Client: The site mixes aromatic and aliphatic side chains with acids, bases and histidines, mostly on helices. How can an antibody cover the greasy parts while satisfying the polar ones? The target is a Clr5 domain-containing protein from Sclerotiniaceae.

Target sequence: METQTIEFTVEQLLDLHRYWITELFIMDKKSEEEIVNLLHHHQINITSHTLHSYLSNWNLLTPRKR

Starting antibody Fv: VH: QVQLQESGPGLVKPSETLSLTCTVSGGSISNDRYLWGWIRQPPGKGLEWIGSIDYTGITGYNPSLKSRVTISVDTSKNQFSLKMNSMTAADTAVYYCARQTAMRVRPGSPEYTMAIDYWGQGTLVTVSS VL: QSALTQPPSVSGAPGQRVAISCTGSSAYIGPGNPVHWYQQLPRTAPKLLIYGGSNRPSGVPDRFSGSQSGTSASLVITGLQPEDEADYFCQSYQFSIISFVFGTGTKVTVL

A model of the two together, with the target as the first chain:
Amino acid sequence: METQTIEFTVEQLLDLHRYWITELFIMDKKSEEEIVNLLHHHQINITSHTLHSYLSNWNLLTPRKR
Amino acid sequence: QVQLQESGPGLVKPSETLSLTCTVSGGSISNDRYLWGWIRQPPGKGLEWIGSIDYTGITGYNPSLKSRVTISVDTSKNQFSLKMNSMTAADTAVYYCARQTAMRVRPGSPEYTMAIDYWGQGTLVTVSS
Amino acid sequence: QSALTQPPSVSGAPGQRVAISCTGSSAYIGPGNPVHWYQQLPRTAPKLLIYGGSNRPSGVPDRFSGSQSGTSASLVITGLQPEDEADYFCQSYQFSIISFVFGTGTKVTVL
């Protein structure tokens, strides 16, 4: 019997953890597959396609100009 | 240094709505590293997480309270707020606002967690006729 | 039943060692769910004492240490001092449900 359950959309979970995902992708240079696997360990079940679209929406797939 | 300060009435009548505001100073609320939370503690008892909000307005709530809780954020005032409907004597508690921060489990780790690194001073809310 | 269980109280004389346990299911304590500890001095707000199972924030004395194994975590205070008399709470975070869960709390008494 579960003591607590809160439902979120995958979209809300990704937005709420944007800092962590950004650090993994930008600072730690993890591949999208590695990030998907880390999220799966936390029962955040997304596809690489979904992650890719969020990285794009967060403007992390384009190099920053100086 | 970041500081959090609760404000709102200390006395609420049964069945009425509690309204509290947390003012953040010494740092911006608009930061994706943080969630902004409300925690309460009945006198002499333990801590209960009420809910959290990020600066874009996405919320998470304790399921036992979700039906009567609303948390909101006003980034222009650097504030976030709690409303709790249908207050009863069981809701008498000290209410804390808190900063919930994404932290690496250890230096260089790809594993993260969320802990509360700043707490407000707390405000006692008494529910009484 | 609380998701994270702590002993209601522990006590020790000055200079002694006390240990506080925090136990839960694998949903609440494990490698991906490290435990955090808070100290609450009388009539004050809680303060972060240990995070990520064993890390001390700046300003926390090294007589406080944390560890965790399986579905159990422990906070140890060595060289117990009168100012350590407080309530101590463990806490875990669950990513998939954005949930902050506190332990039942332990009162430490210095004899």

Consultant: Every structure and binding effect here is computed, not measured. Numbering runs sequentially along each chain, and each mutant is built on and compared with the incumbent, the best design so far.

Client: Do light-chain I97W and S99L make a better or worse binder?

Consultant: Neither; predicted binding stays comparable. In CDR-L3, light-chain I97 grazes target F8, whereas tryptophan rests on T5. Position 99 has no lasting contact either way. The extra bulk brings no evident benefit, so both are dropped.

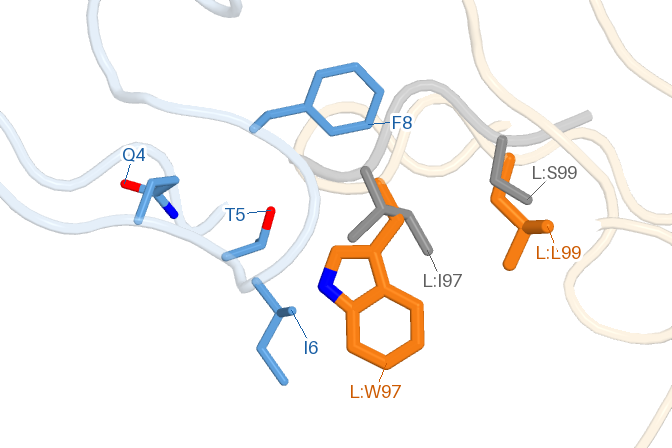
Light-chain I97W and S99L near target T5 and F8, with old side chains gray, new ones orange and target residues blue. Dashes in these pictures mark polar contacts in a single prediction; the text follows the consensus of the predictions, so the two can differ.

Client: Would heavy-chain R104F with light-chain S99Y strengthen the grip?

Consultant: No, the predicted grip weakens. Heavy-chain R104, in CDR-H3, forms salt bridges with target E23 and D28; phenylalanine merely leans on E23. Light-chain 99 still makes no steady contact, so lost charge pairing is the likelier cause.

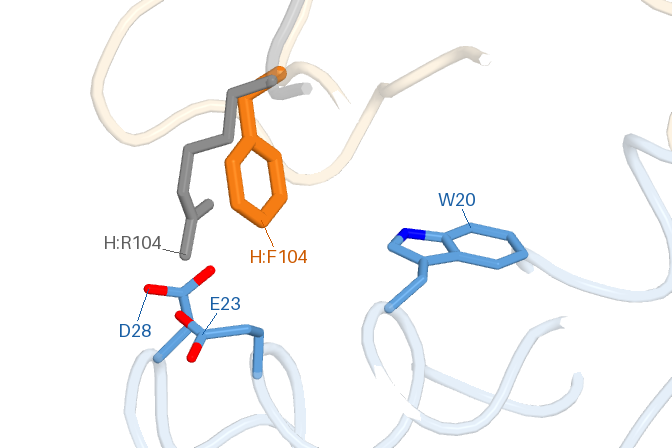
Heavy-chain R104F near target W20, E23 and D28.

Client: True or false: heavy-chain R33T with light-chain I98V strengthens binding.

Consultant: False; modelled binding gets weaker. Threonine in CDR-H1 still meets target Y19, but neighboring heavy-chain D32 loses Y19 and its salt bridge to R18. Light-chain valine keeps target F8 and L16 but loses L13. Either shortening could be responsible.

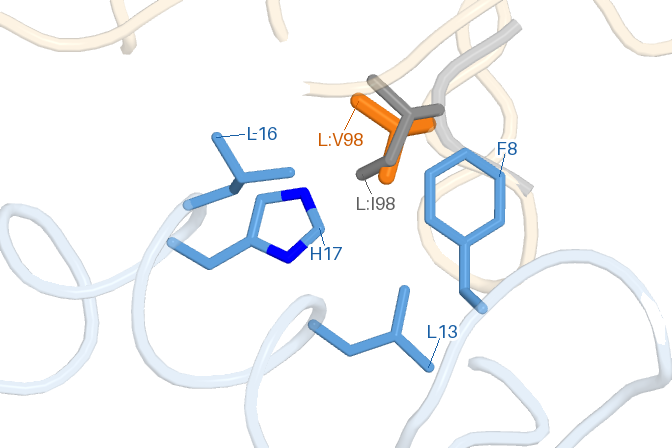
Light-chain I98V near target F8, L13 and L16.

Client: Is the light-chain Y28G mutant a weaker or stronger partner?

Consultant: Neither, by prediction. This CDR-L1 position has no stable target contact before or after, so the ring seems dispensable. The incumbent stays.

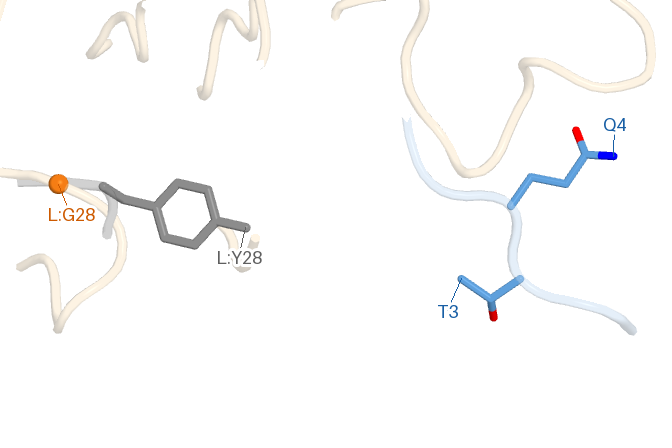
Light-chain Y28G near target T3 and Q4.

Client: Will heavy-chain I58L and light-chain S96D engage the target more strongly?

Consultant: No, about as strongly, the predictions say. Leucine in CDR-H2 covers target Q12 and L16 as isoleucine does, and aspartate, like serine, lies against Q43. With the same partners and no gain, neither is kept.

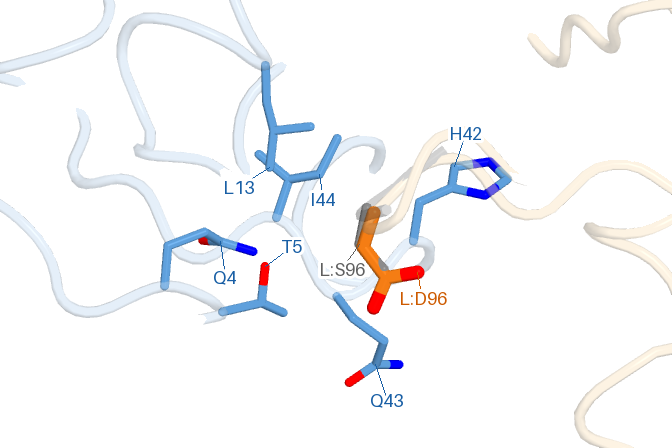
Light-chain S96D near target H42, Q43 and I44.

Client: Indicate whether heavy-chain L35S raises, lowers or preserves binding.

Consultant: It preserves predicted binding. This CDR-H1 leucine only brushes target L16, and serine gives up that marginal contact at little apparent cost. Leucine remains.

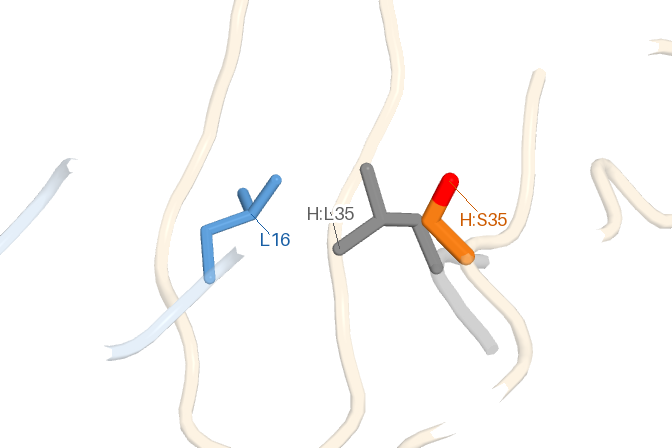
Heavy-chain L35S near target L16.

Client: Does heavy-chain R104Y make a better or worse binder?

Consultant: A worse one, as modelled. Both salt bridges vanish, tyrosine scarcely reaches target E23, and heavy-chain D32 and A102 lose Y19. This lone replacement supports the inference that the acidic patch wants a positive charge over an aromatic ring.

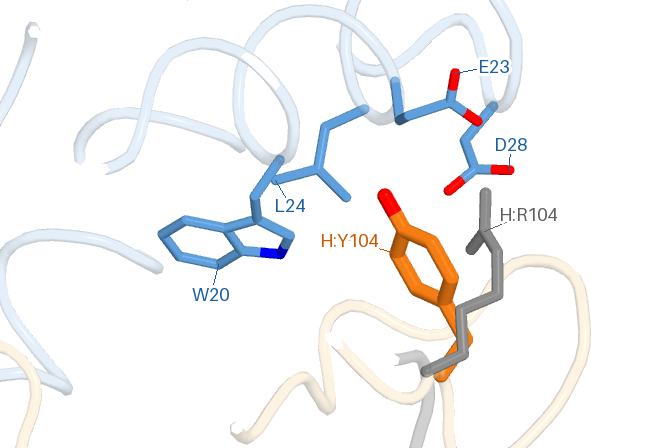
Heavy-chain R104Y near target E23 and D28.

Client: Would heavy-chain D54Y with light-chain G32E strengthen the grip?

Consultant: Yes, predicted binding strengthens, and this becomes the incumbent. Heavy-chain D54, in CDR-H2, contacts only target L16; tyrosine covers D15 and L16 and hydrogen-bonds to the D15 backbone. A neutral ring plausibly suits a leucine and an acid better than another acid does. Light-chain glutamate reaches target H41 and H42, where glycine hardly meets H42. Either replacement may drive the gain, which comes despite losing the salt bridge from heavy-chain D32 to target R18.

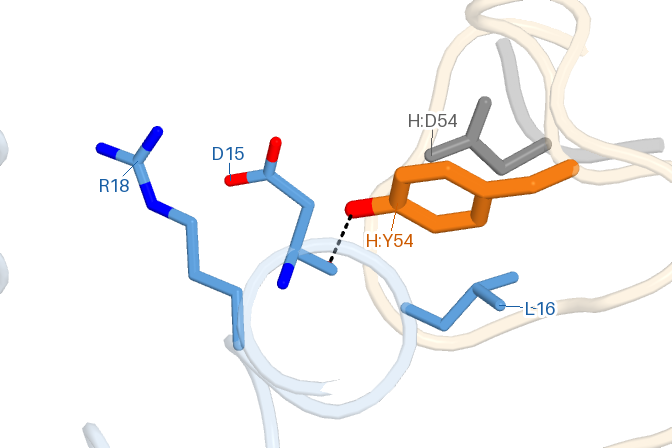
Heavy-chain D54Y near target D15, L16 and R18.

Client: True or false: heavy-chain R33Y with light-chain S96A strengthens binding.

Consultant: False; computed binding gets weaker. The two positions keep their partners, target Y19 and Q43 respectively. However, heavy-chain Y54 loses its hold on D15, hydrogen bond included, and heavy-chain D32 leaves Y19. The damage may be indirect.

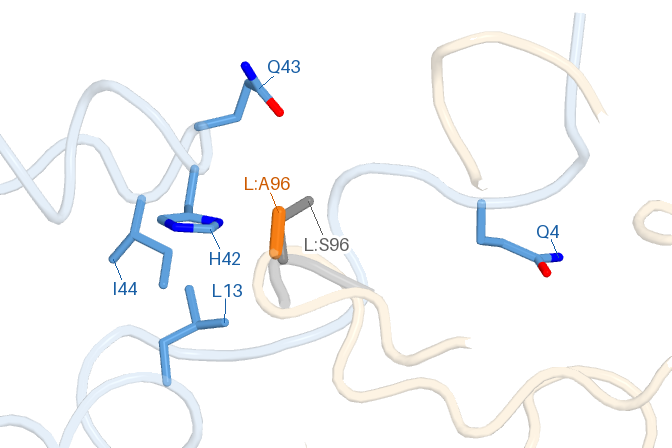
Light-chain S96A near target H42, Q43 and I44.

Client: Is the heavy-chain D32N mutant a weaker or stronger partner?

Consultant: Apparently neither, in the model. Asparagine sits against target Y19 just as aspartate does, suggesting the charge contributes little. It is not adopted.

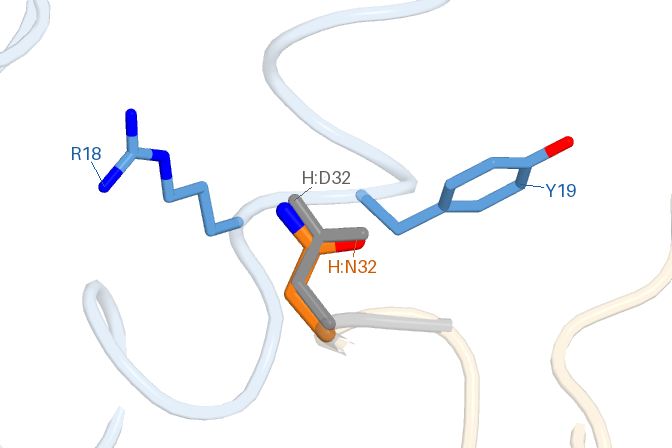
Heavy-chain D32N near target R18 and Y19.

Client: Will heavy-chain D32E engage the target more strongly?

Consultant: No, about as strongly by prediction. The longer acid keeps target Y19 and restores a salt bridge to R18. Perhaps pairing the charges only repays the cost of shedding their water. The incumbent stands.

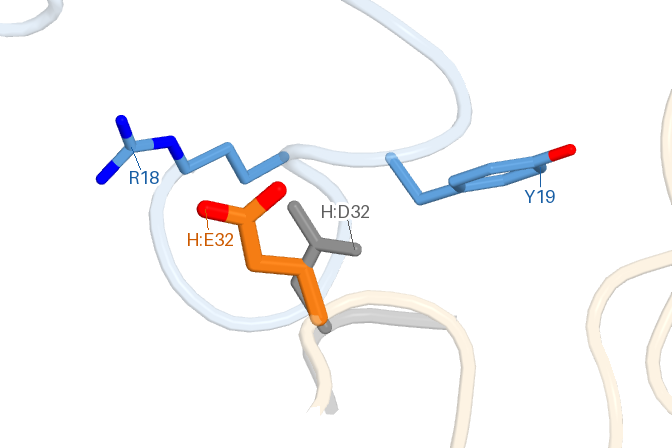
Heavy-chain D32E near target R18 and Y19.

Client: Indicate whether light-chain S96I raises, lowers or preserves binding.

Consultant: It raises predicted binding and is carried forward. Serine contacts target Q43 alone, while isoleucine adds H42. A larger nonpolar side chain probably buries more surface here, outweighing losses that include the hydrogen bond from light-chain Y93 to target H17.

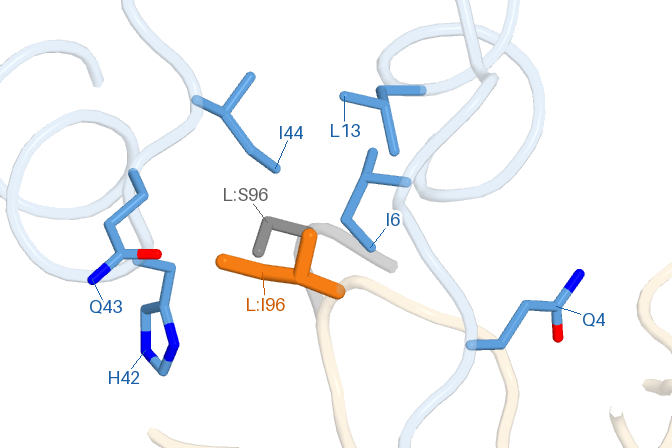
Light-chain S96I near target H42, Q43 and I44.

Client: Do heavy-chain R33S and Y61R make a better or worse binder?

Consultant: A far worse one, the predictions say. Serine still touches target Y19, and position 61, in CDR-H2, goes from no steady contact to skimming E7. The contacts do not explain so large a drop.

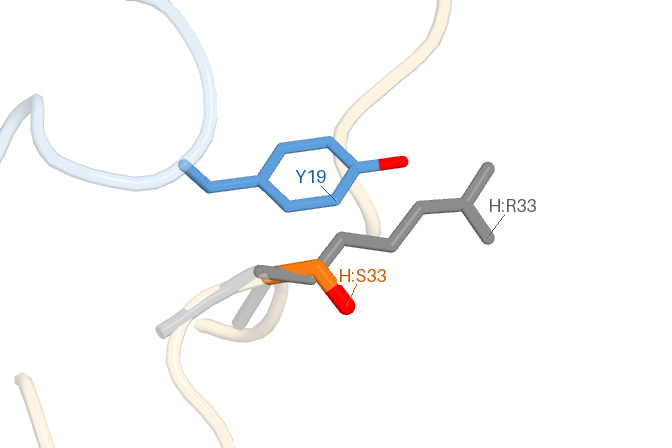
Heavy-chain R33S near target Y19.

Client: Would heavy-chain R33Y with L35H strengthen the grip?

Consultant: No, the modelled grip weakens greatly. Tyrosine stays on target Y19 and histidine, like leucine, grazes L16, while heavy-chain D32 loses Y19. That seems too little to account for it. Every mutant lacking heavy-chain R33 fares worse, which implicates the arginine, though each carries a second replacement.

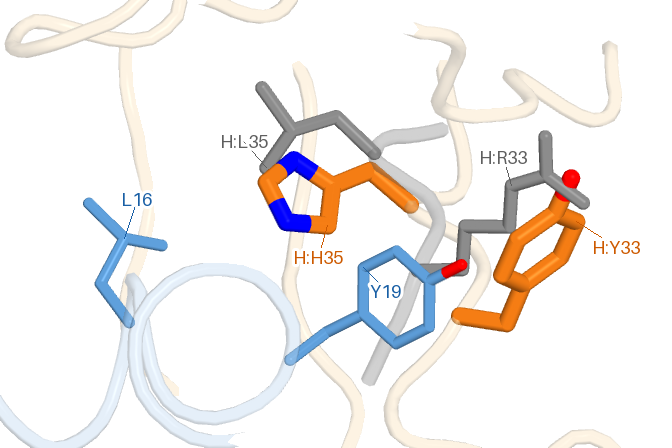
Heavy-chain R33Y and L35H near target L16 and Y19.

Client: True or false: heavy-chain D32S with L35V strengthens binding.

Consultant: True, predicted binding improves, and both join the incumbent. Serine contacts target R18 as well as Y19, while valine remains marginal at L16. Heavy-chain R33 gains a hydrogen bond to Y19, heavy-chain T56 reaches D15, and light-chain I96 reaches W20. Smaller side chains may let the loops settle closer, but neither replacement can take sole credit.

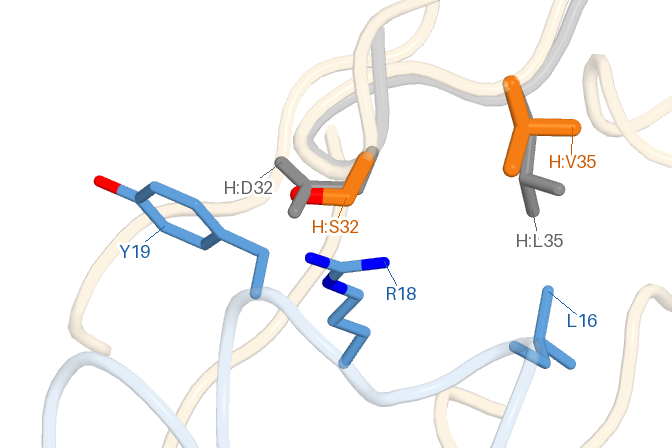
Heavy-chain D32S and L35V near target L16, R18 and Y19.

Client: Is the heavy-chain I58V mutant a weaker or stronger partner?

Consultant: Weaker, it appears from the model. Isoleucine now spans target F8, Q12, D15 and L16; valine keeps only the first two, and heavy-chain R33 loses its hydrogen bond to Y19. Since leucine is tolerated in the earlier mutant, side-chain size probably matters.

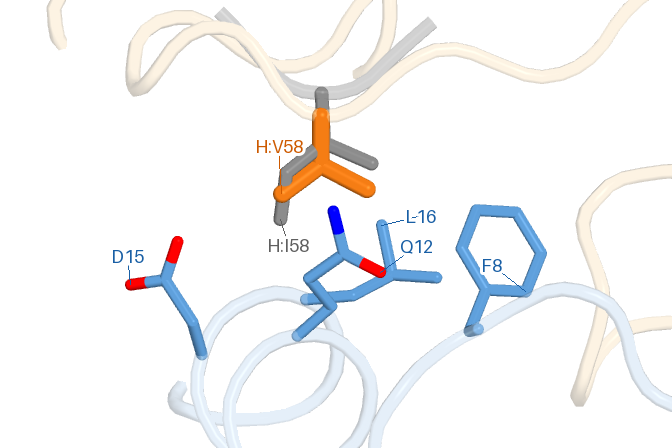
Heavy-chain I58V near target F8, Q12, D15 and L16.

Client: Will heavy-chain P110Y with light-chain E32G engage the target more strongly?

Consultant: No, about as strongly, as computed. Tyrosine in CDR-H3 keeps proline's backbone hydrogen bond to target W20 and adds contact with L24, D28 and K30. Glycine forfeits glutamate's hydrogen bond to H41. The effects may cancel, or both may be small; neither replacement is kept.

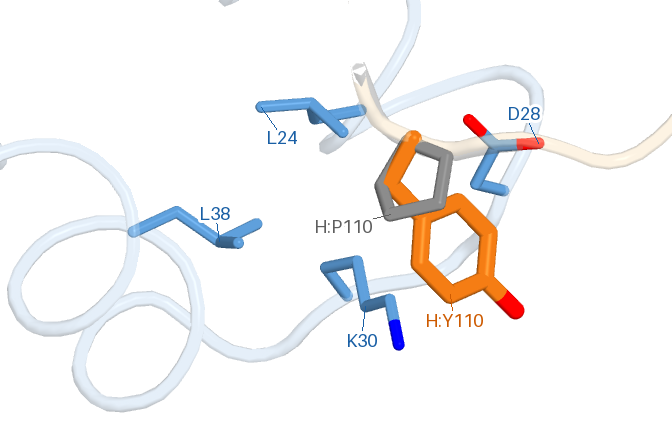
Heavy-chain P110Y near target L24, D28 and K30.

Client: Indicate whether heavy-chain S32L with light-chain I96V raises, lowers or preserves binding.

Consultant: The pair lowers predicted binding. Leucine keeps target R18 but loses Y19, and heavy-chain R33 loses its hydrogen bond there. Light-chain I96 nestles against target W20, H42 and I44, with a backbone hydrogen bond to H17; valine makes only glancing contacts. Crowding at one position, underfilling at the other, or both could explain it.

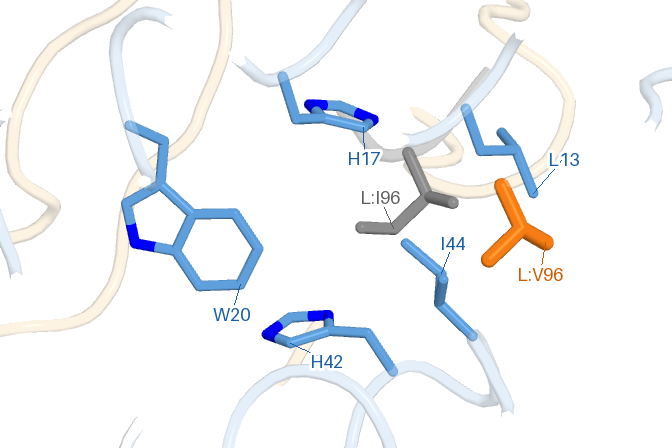
Light-chain I96V near target H17, W20, H42 and I44.

Client: Which design comes out best?

Consultant: The one carrying heavy-chain D32S, L35V and D54Y with light-chain G32E and S96I. Its predicted binding is far better than at the start, and its interface is modelled with confidence.

Final design: VH: QVQLQESGPGLVKPSETLSLTCTVSGGSISNSRYVWGWIRQPPGKGLEWIGSIYYTGITGYNPSLKSRVTISVDTSKNQFSLKMNSMTAADTAVYYCARQTAMRVRPGSPEYTMAIDYWGQGTLVTVSS VL: QSALTQPPSVSGAPGQRVAISCTGSSAYIGPENPVHWYQQLPRTAPKLLIYGGSNRPSGVPDRFSGSQSGTSASLVITGLQPEDEADYFCQSYQFIIISFVFGTGTKVTVL

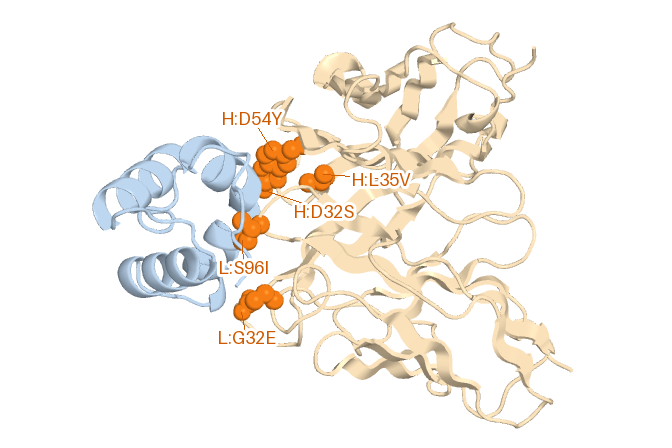
The final complex, with the target pale blue, the binder pale orange and side chains that differ from the start as orange spheres.

Client: What does this target want from a binder?

Consultant: The predictions favor covering the helical stretch from target D15 to W20, with a positive charge beside it. Heavy-chain R104 supplies that charge to target D28. Heavy-chain R33, A102 and Y112 surround target Y19, while light-chain F95 and I96 cover W20. Isoleucine suits light-chain 96, and heavy-chain 58 needs an aliphatic side chain large enough to reach target L16.

Heavy-chain Y54 against target D15 and L16, light-chain E32 at target H41, and small residues at heavy-chain 32 and 35 are also favored, though their gains come in pairs. The predictions argue against aromatics at heavy-chain 104, valine at heavy-chain 58 and, less certainly, replacing heavy-chain R33 or shrinking light-chain I96. An added salt bridge to target R18, or extra bulk at light-chain 97 and 99, offers no expected gain.